Substitutions in a nanobody against Shewanella nitrate reductase

The starting design is a 118-residue nanobody, modelled against helices and a neighbouring loop of Shewanella nitrate reductase. All structures and outcomes here come from computation, and none from an assay.

Target sequence (possibly a single domain): MAIDQLQQGQAKRLSLLWLWLQQDETRLAALMVCQKVMQQQGITDWLISAGFIRNLIWDNLHSMTSQPLNDIDVIYWRDNNPSSAEDQAIEALLVKQIALPWSVKNQARMHLRNGDMPYISCADAMSFWPEKQTAIGVKLASIDDLTSAEFQLQVTSVFGLSCLFDLSLSPNPKRDKAIFNHRVSQKGWLIHYSKLLVTE

Starting design: EVQLVESGGGLVQPGGSLRLSCAASDYILSRYIIGWYRQAPGKGREFVAAIFRIGFKKYADSVKGRFTISRDNSKNTVYLQMNSLRAEDTAVYYCAAINFGGEILVYWGQGTQVTVSS

Backbone model:
């Protein structure tokens, strides 16, 4: 594949993702609220991740109406006194702004729960997640003006966007494949998203 | 056809209040995010507040706690309640109907002057 064709494919995927986010006011509002709260807390390494983005892409590629999210997975990394109490305080601030099912986790404290060495960033933590398609996060730039050219999406895709857009479902080789298999079964993704194909 | 008509501007003393109205044509409130922007002499147009179709409200930091955006769908009207006004709030205030699909701003109103002067 020519490098120009790969770069054009990634730009098209980013443009489609941004278009779909802009058309989903609940997700857009969630990103704006999270950006404001994280800025107020002095947190710069944060993302809304996982099903927030994965399901948006899969819904659109299946021509489905977006279903309500069961949770909104907010991750951040701050190695200054990480605690579950801090996570819960941020959740309370988010709920006060908009009543959504927020889940906030400081990745600097999650390594023990996951049996890993300490993570050094949100992107590092996501690199260990069991499906490649779940290891994606987004945030908005710190811009108040909705009409600014700088009002745009910032995407962190650990395994790239192609695995989401080609409708594959892939285990992360850094994790035990049994975890992947269990999650695929429990989530019912292959039943709900009929175009998905499990790949290696 | 999108039409936006602002009203309610005027002269007010510092600490006073004004309520701006943006009357929109047809079903604009069900199709667009409605925003308020302002432009002081010699400055660029700046964001003030917006209300989303889903009811989410966003404010600039400089007006938070003093201004409240709201809407009445039965009247196709968005309001900006401005309290505790300051000299720095002096500007022409514009209503905007914002259609996302590449961050293109679709329509502006004519503007209404707000002057805060002792």
């Amino acid at each position: 594949m020519a490098i120009d064709q790969l770069q054009q494919g990634q730009a098209k995927r980013l443009s489609l993702l941004w278009l779909w986010l802009q058309q989903d006011e609940t997700r857009l509002a969630a990103l704006m609220v999270c950006q404001k709260v994280m800025q107020q807390q002095g947190i710069t390494d944060w993302l809304i991740s996982a099903g927030f983005i994965r399901n948006l892409i899969w819904d659109n590629l299946h021509s489905m109406t977006s279903q309500p999210l069961n949770d909104i997975d907010v991750i951040y990394w701050r190695d200054n006194n990480p605690s579950s109490a801090e996570d819960q305080a941020i959740e309370a601030l988010l709920v006060k702004q908009i009543a959504l099912p927020w889940s906030v986790k400081n990745q600097a404290r999650m390594h023990l729960r996951n049996g890993d060495m300490p993570y050094i960033s949100c992107a590092d933590a996501m690199s260990f997640w069991p499906e490649k398609q779940t290891a994606i996060g987004v945030k908005l730039a710190s811009i108040d003006d909705l009409t600014s050219a700088e009002f745009q999406l910032q995407v962190t895709s650990v395994f790239g966007l192609s695995c989401l857009f080609d409708l594959s479902l892939s285990p992360n080789p850094k994790r035990d494949k049994a975890i992947f298999n269990h999650r695929v079964s429990q989530k019912g993704w292959l039943i709900h998203y009929s175009k998905l194909l499990v790949t290696e | 056809e999108v039409q936006l008509v602002e009203s309610g501007g005027g002269l007010v003393q510092p600490g006073g209040s004004l309520r701006l109205s943006c009357a929109a044509s047809d079903y604009i409130l069900s199709r667009y995010i409605i925003g308020w922007y302002r432009q002081a002499p010699g400055k660029g147009r700046e964001f003030v507040a917006a209300i989303f179709r889903i009811g989410f409200k966003k404010y600039a930091d400089s007006v938070k706690g003093r201004f409240t955006i709201s809407r009445d769908n039965s009247k196709n009207t968005v309001y900006l309640q401005m309290n505790s006004l300051r000299a720095e709030d002096t500007a022409v205030y514009y209503c905007a109907a914002i259609n996302f699909g590449g961050e293109i701003l679709v329509y502006w109103g004519q503007g209404t002057q707000v002057t805060v002067s002792s």

Numbering runs sequentially along each chain and follows no antibody scheme. In CDR2, the binder's F52 and F56 cover a helical face including target L28, A29, M32 and V33, while R53 and I54 hold target E25. Binder K58, F47 and Y37 meet the target loop at D144 to L146, and F100 in CDR3 lies against target Q22, L28, L146 and F151. Each design is built from the running best and compared with it.

1. Problem: True or false: R53N in CDR2 with G102H in CDR3 is predicted to cost binding. Solution: True, the predicted loss is large, and the pair is dropped. No reliable complex emerges. R53 forms a salt bridge with target E25 that neutral asparagine cannot, while G102 only grazes target Q22. Either substitution could be responsible.

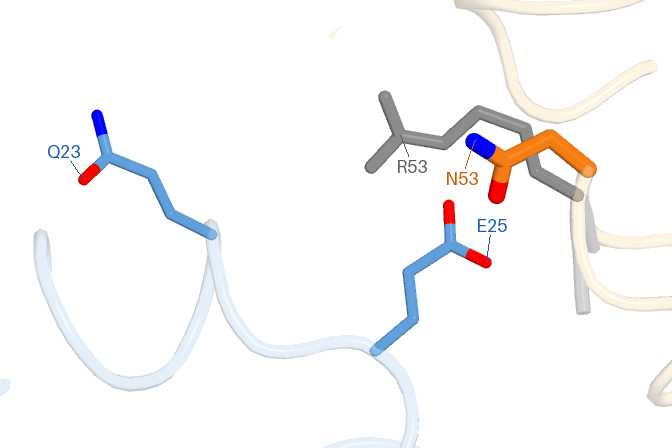
R53N near target Q23 and E25, with the old side chain gray, the new one orange and target residues blue. In every panel, a dashed line is a polar contact in that particular model; the text goes by what most predictions agree on, which may be fewer bonds.

2. Problem: Is I54T in CDR2 predicted to strengthen or weaken binding? Solution: To weaken it greatly, so I54 stays. Isoleucine rests against target E25 and hydrogen-bonds to it through the backbone, whereas the threonine design has no dependable placement. A smaller, polar side chain probably supports this arrangement poorly.

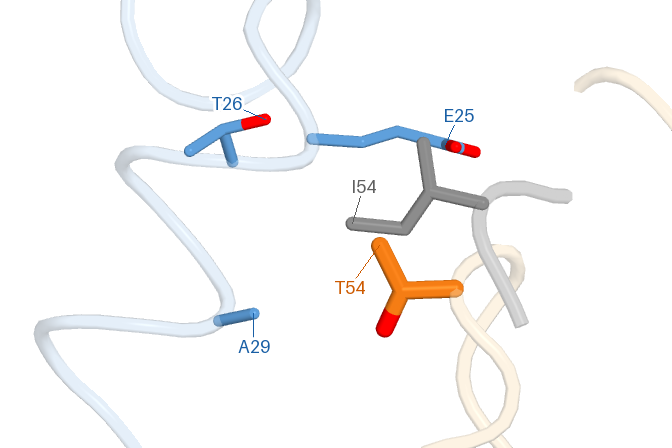
I54T beside target E25, T26 and A29.

3. Problem: Should G102L be considered a predicted gain-of-binding variant? Solution: Yes, and it becomes the running best. Glycine brushes target Q22 and leucine only brushes target L19, which explains little. Binder I33 and K58 gain contacts with target E25 and M32 respectively, so the benefit may be indirect, perhaps from a less flexible CDR3.

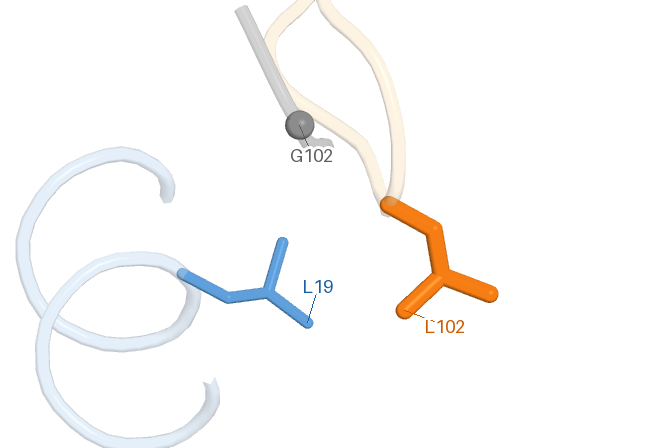
G102L beside target L19.

4. Problem: True or false: F100R would cost predicted binding. Solution: False; it stays about level, and F100 remains. Arginine keeps phenylalanine's contacts with target Q22 and F151, adding hydrogen bonds to Q22 and the backbone of L146, S148 and F151. A backbone bond to target Q23 disappears, as does binder I33's contact with target E25, so gains and losses may cancel.

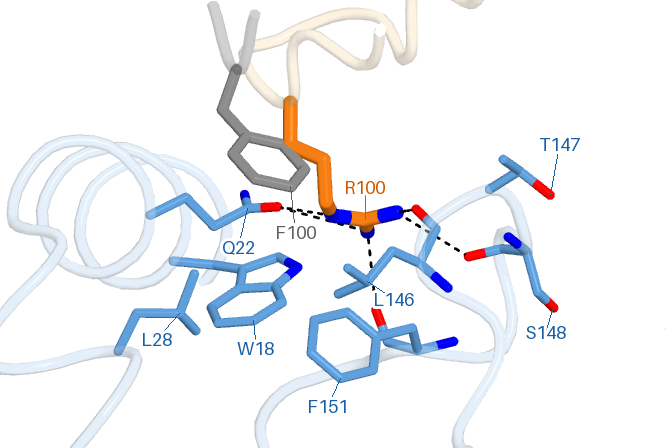
F100R among target Q22, L146, S148 and F151.

5. Problem: Is I54Y with L102V predicted to strengthen or weaken binding? Solution: To weaken it sharply, and neither is kept. The complex cannot be modelled with confidence. Tyrosine may be too bulky for isoleucine's place against target E25, but the shortening of binder L102, near target L19, is not tested separately.

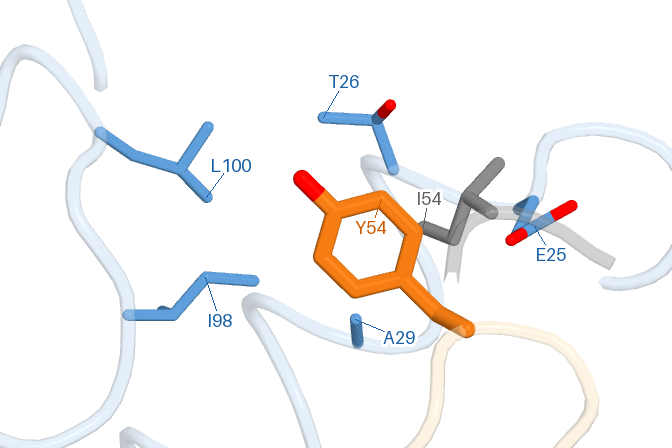
I54Y near target E25, T26 and A29.

6. Problem: Should F52V with F100I be considered a predicted gain-of-binding variant? Solution: No, predicted binding falls steeply, and both are discarded. No trustworthy placement is found. F52 spans target E25, L28, M32 and L146, and F100 meets target Q22 and F151. Smaller, branched side chains plausibly leave gaps, though their separate effects are unknown.

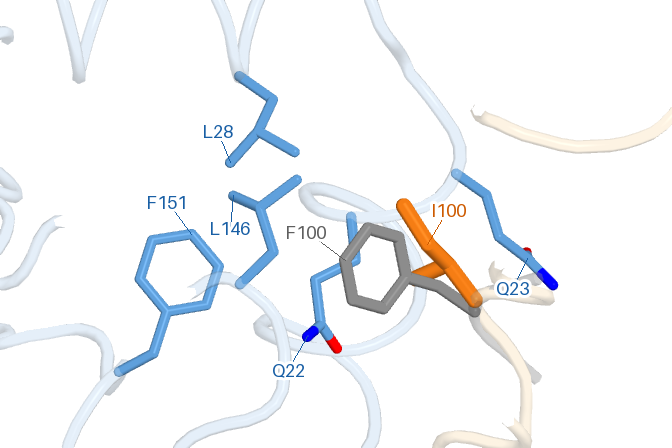
F100I near target Q22, L28, L146 and F151.

7. Problem: True or false: K58W in CDR2 with G101R in CDR3 is expected to cost binding. Solution: False; predicted binding improves, giving a new running best. Tryptophan gives up lysine's salt bridge with target D144 and lies against target M32, K36 and I143, whose nonpolar portions suit a broad ring. Position 101 only skims target L19 and Q23, before and after. The contacts point toward W58, but the pair shares the credit.

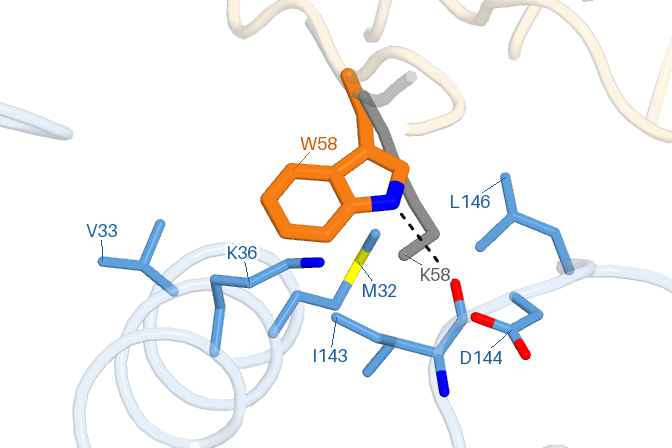
K58W among target M32, K36, I143 and D144.

8. Problem: Is F100R with E103R, both in CDR3, predicted to strengthen or weaken binding? Solution: Neither, and the running best stands. R100 preserves phenylalanine's contacts and adds hydrogen bonds to target Q22 and the L146 backbone, with no evident net benefit. Position 103 has no persistent target contact with either charge.

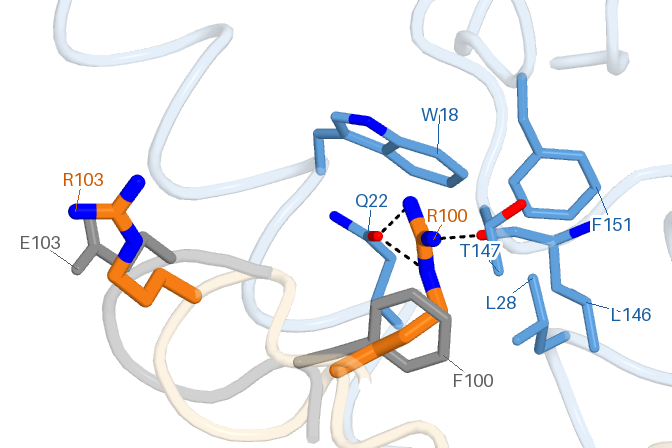
The design carrying F100R and E103R, near target Q22, L146 and F151.

9. Problem: Should F100R alone now be considered a predicted gain-of-binding variant? Solution: No, it is again about neutral and is not adopted. Arginine hydrogen-bonds to target Q22 and the backbone of L146 and F151, perhaps only repaying the cost of removing water from its charge. Comparison with design 8 suggests E103R matters little.

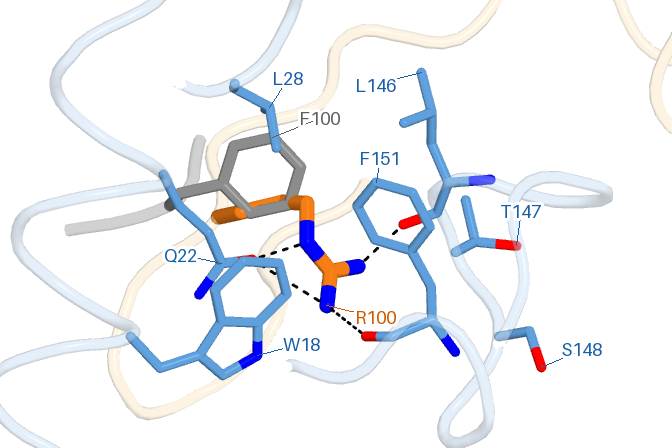
F100R beside target Q22, L146 and F151.

10. Problem: True or false: W58D with F100R would cost predicted binding. Solution: True, heavily, and the pair is set aside. No credible complex forms in the model. Since F100R alone is neutral, W58D is the likely cause. It removes the ring covering target M32, K36 and I143 and puts a negative charge near target D144.

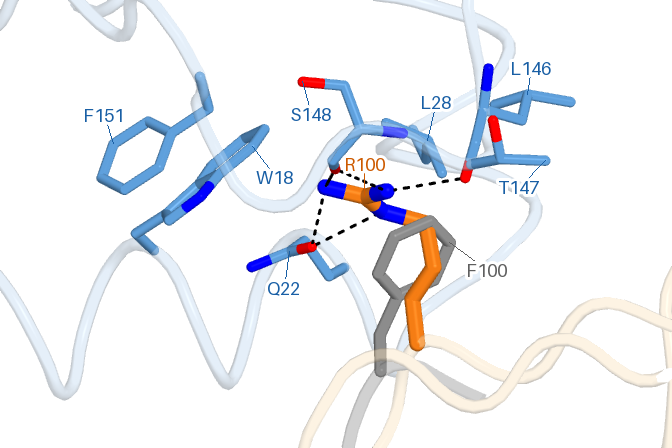
F100R with target Q22, L146 and F151.

11. Problem: Is I33Y in CDR1 with R53K predicted to strengthen or weaken binding? Solution: To weaken it, so neither carries forward. Lysine retains arginine's salt bridge and backbone hydrogen bond to target E25. Tyrosine keeps isoleucine's E25 contact, also reaching target L28 and bonding to the Q22 backbone. These contacts do not explain the decline.

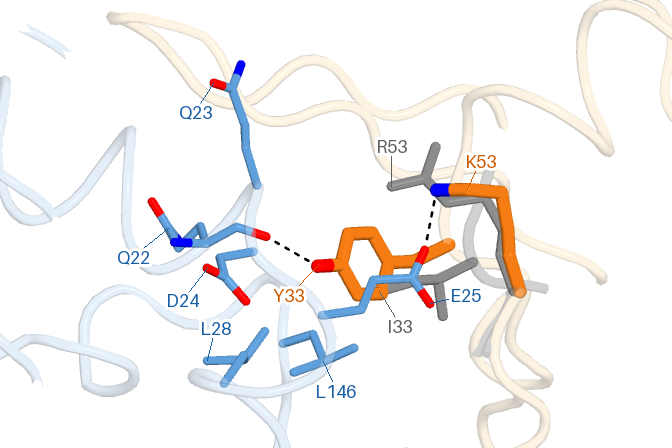
I33Y and R53K near target Q22, E25 and L28.

12. Problem: Should F56A in CDR2 be considered a predicted gain-of-binding variant? Solution: No, the predicted loss is large, and F56 stays. Its ring covers target A29, V33 and I98, a hydrophobic patch that a methyl group probably leaves exposed. The alanine design cannot be placed reliably.

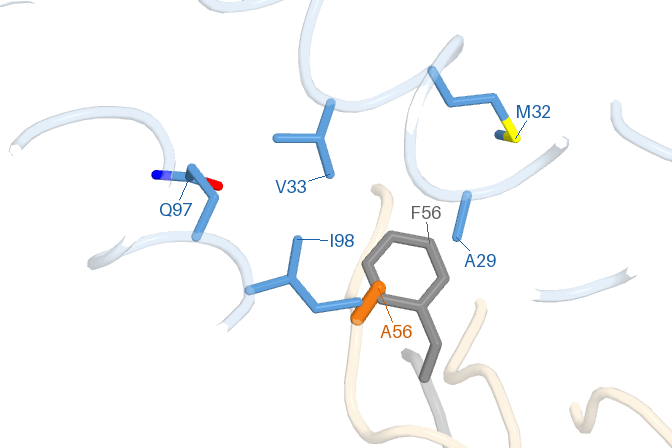
F56A facing target A29, V33 and I98.

13. Problem: True or false: W58N is predicted to cost binding. Solution: True, by a wide margin, so W58 remains. Asparagine still touches target M32 and hydrogen-bonds to K36, but no longer lies against K36 or I143. A polar bond seems a poor exchange for tryptophan's broad surface.

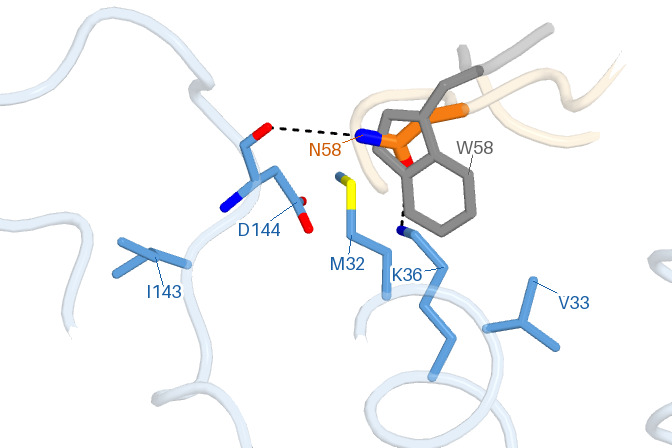
W58N near target M32, K36 and I143.

14. Problem: Is I54W predicted to strengthen or weaken binding? Solution: To weaken it greatly, and it is dropped. Tryptophan touches target T26, A29 and I98 as well as E25, but isoleucine's backbone hydrogen bond to E25 is gone. With both threonine and tyrosine also in much weaker designs, this site appears to need a closely fitting shape.

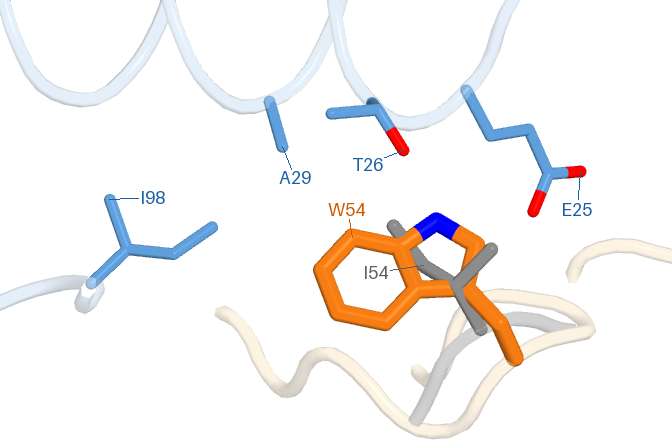
I54W beside target E25, T26, A29 and I98.

15. Problem: Should N99R with F100R, both in CDR3, be considered a predicted gain-of-binding variant? Solution: Yes, and both enter the running best. R100 hydrogen-bonds to target Q22 and the backbone of L146, S148 and F151, while binder Y37, F52 and W58 gain contacts. F100R alone is neutral, so N99R makes the difference in this pairing. Position 99 has no lasting target contact before or after, and may act by shaping CDR3.

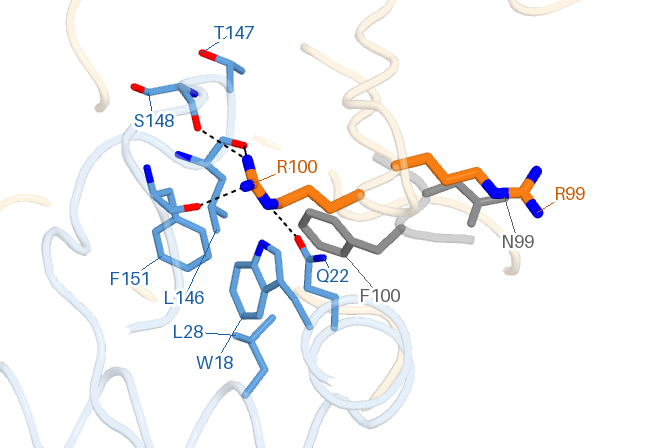
The design carrying F100R and N99R, near target Q22, L146, S148 and F151.

16. Problem: True or false: F56L would cost predicted binding. Solution: True, and F56 is retained. Leucine still meets target A29, V33 and I98 but misses M32. The binder's framework also loses its bonds from D61 to target K36 and from K64 to target Q97. Leucine seems to fill this patch better than alanine, though less well than phenylalanine.

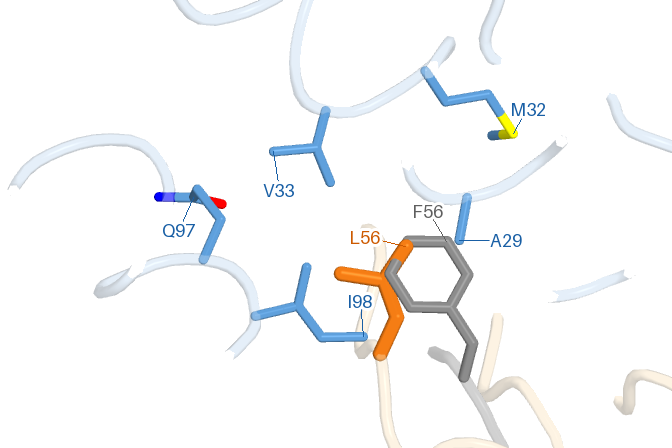
F56L facing target A29, M32, V33 and I98.

17. Problem: Is W58I with V106S in CDR3 predicted to strengthen or weaken binding? Solution: To weaken it severely, and both are left behind. The model finds no convincing arrangement. W58 covers target M32, V33 and K36, and V106 rests on target T147. Both substitutions shrink nonpolar surfaces, so either may contribute.

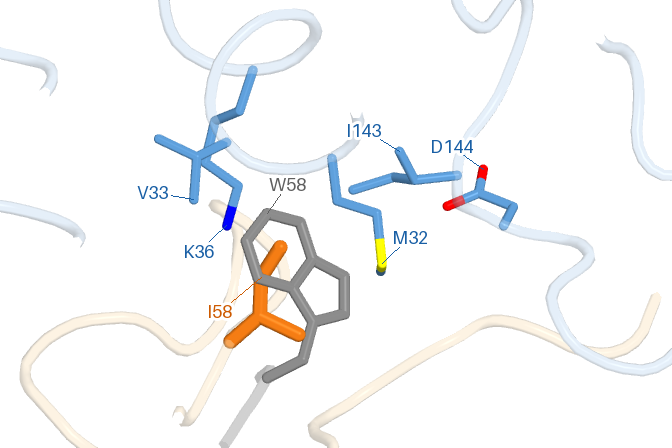
W58I near target M32, V33 and K36.

18. Problem: Should I33V with W58Q be considered a predicted gain-of-binding variant? Solution: No, predicted binding drops far, and the running best stands. V33 in the binder settles against target L146, but glutamine keeps only target M32 of tryptophan's partners. Losing the ring is a plausible cause, given W58N, although I33V is not isolated.

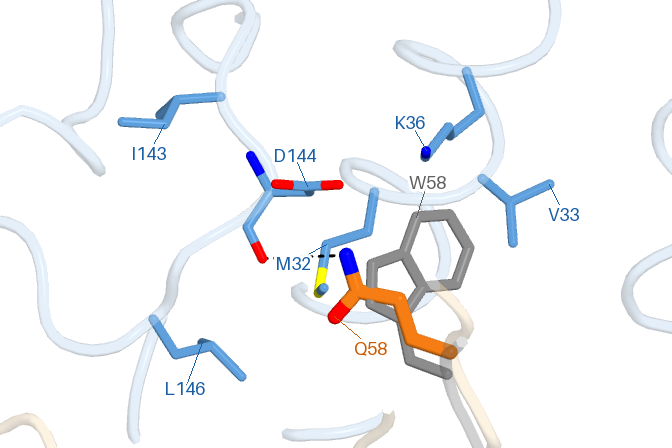
W58Q near target M32, V33 and K36.

The overall best is design 15, carrying K58W, N99R, F100R, G101R and G102L. Its interface is modelled with confidence, and its predicted binding is far better than the start's.

Final design: EVQLVESGGGLVQPGGSLRLSCAASDYILSRYIIGWYRQAPGKGREFVAAIFRIGFKWYADSVKGRFTISRDNSKNTVYLQMNSLRAEDTAVYYCAAIRRRLEILVYWGQGTQVTVSS

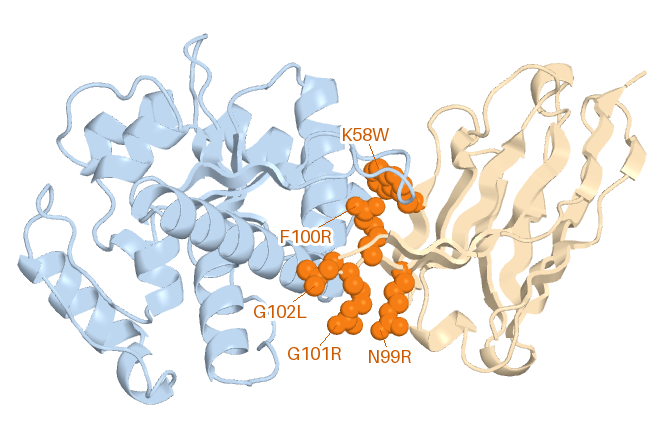
The whole final complex, with the target pale blue, the binder pale orange and the side chains that differ from the start as orange spheres.

The predictions favor broad aromatic cover for this target's helical face: binder F56 over target A29, M32, V33 and I98, and W58 over target M32, V33 and K36. Binder F52 bridges target L28 and M32 to L146, though it is never changed alone. At target E25, they favor keeping binder R53 for its salt bridge and I54 for its fit and backbone hydrogen bond.

In CDR3, the predictions favor leucine at 102, beside target L19. Position 100 accepts phenylalanine or arginine against target Q22 and F151, with arginine coming out ahead only alongside R99. They argue against smaller side chains at 56, small polar or acidic ones at 58, and threonine or bulky rings at 54. Extra contacts alone do not ensure better predicted binding.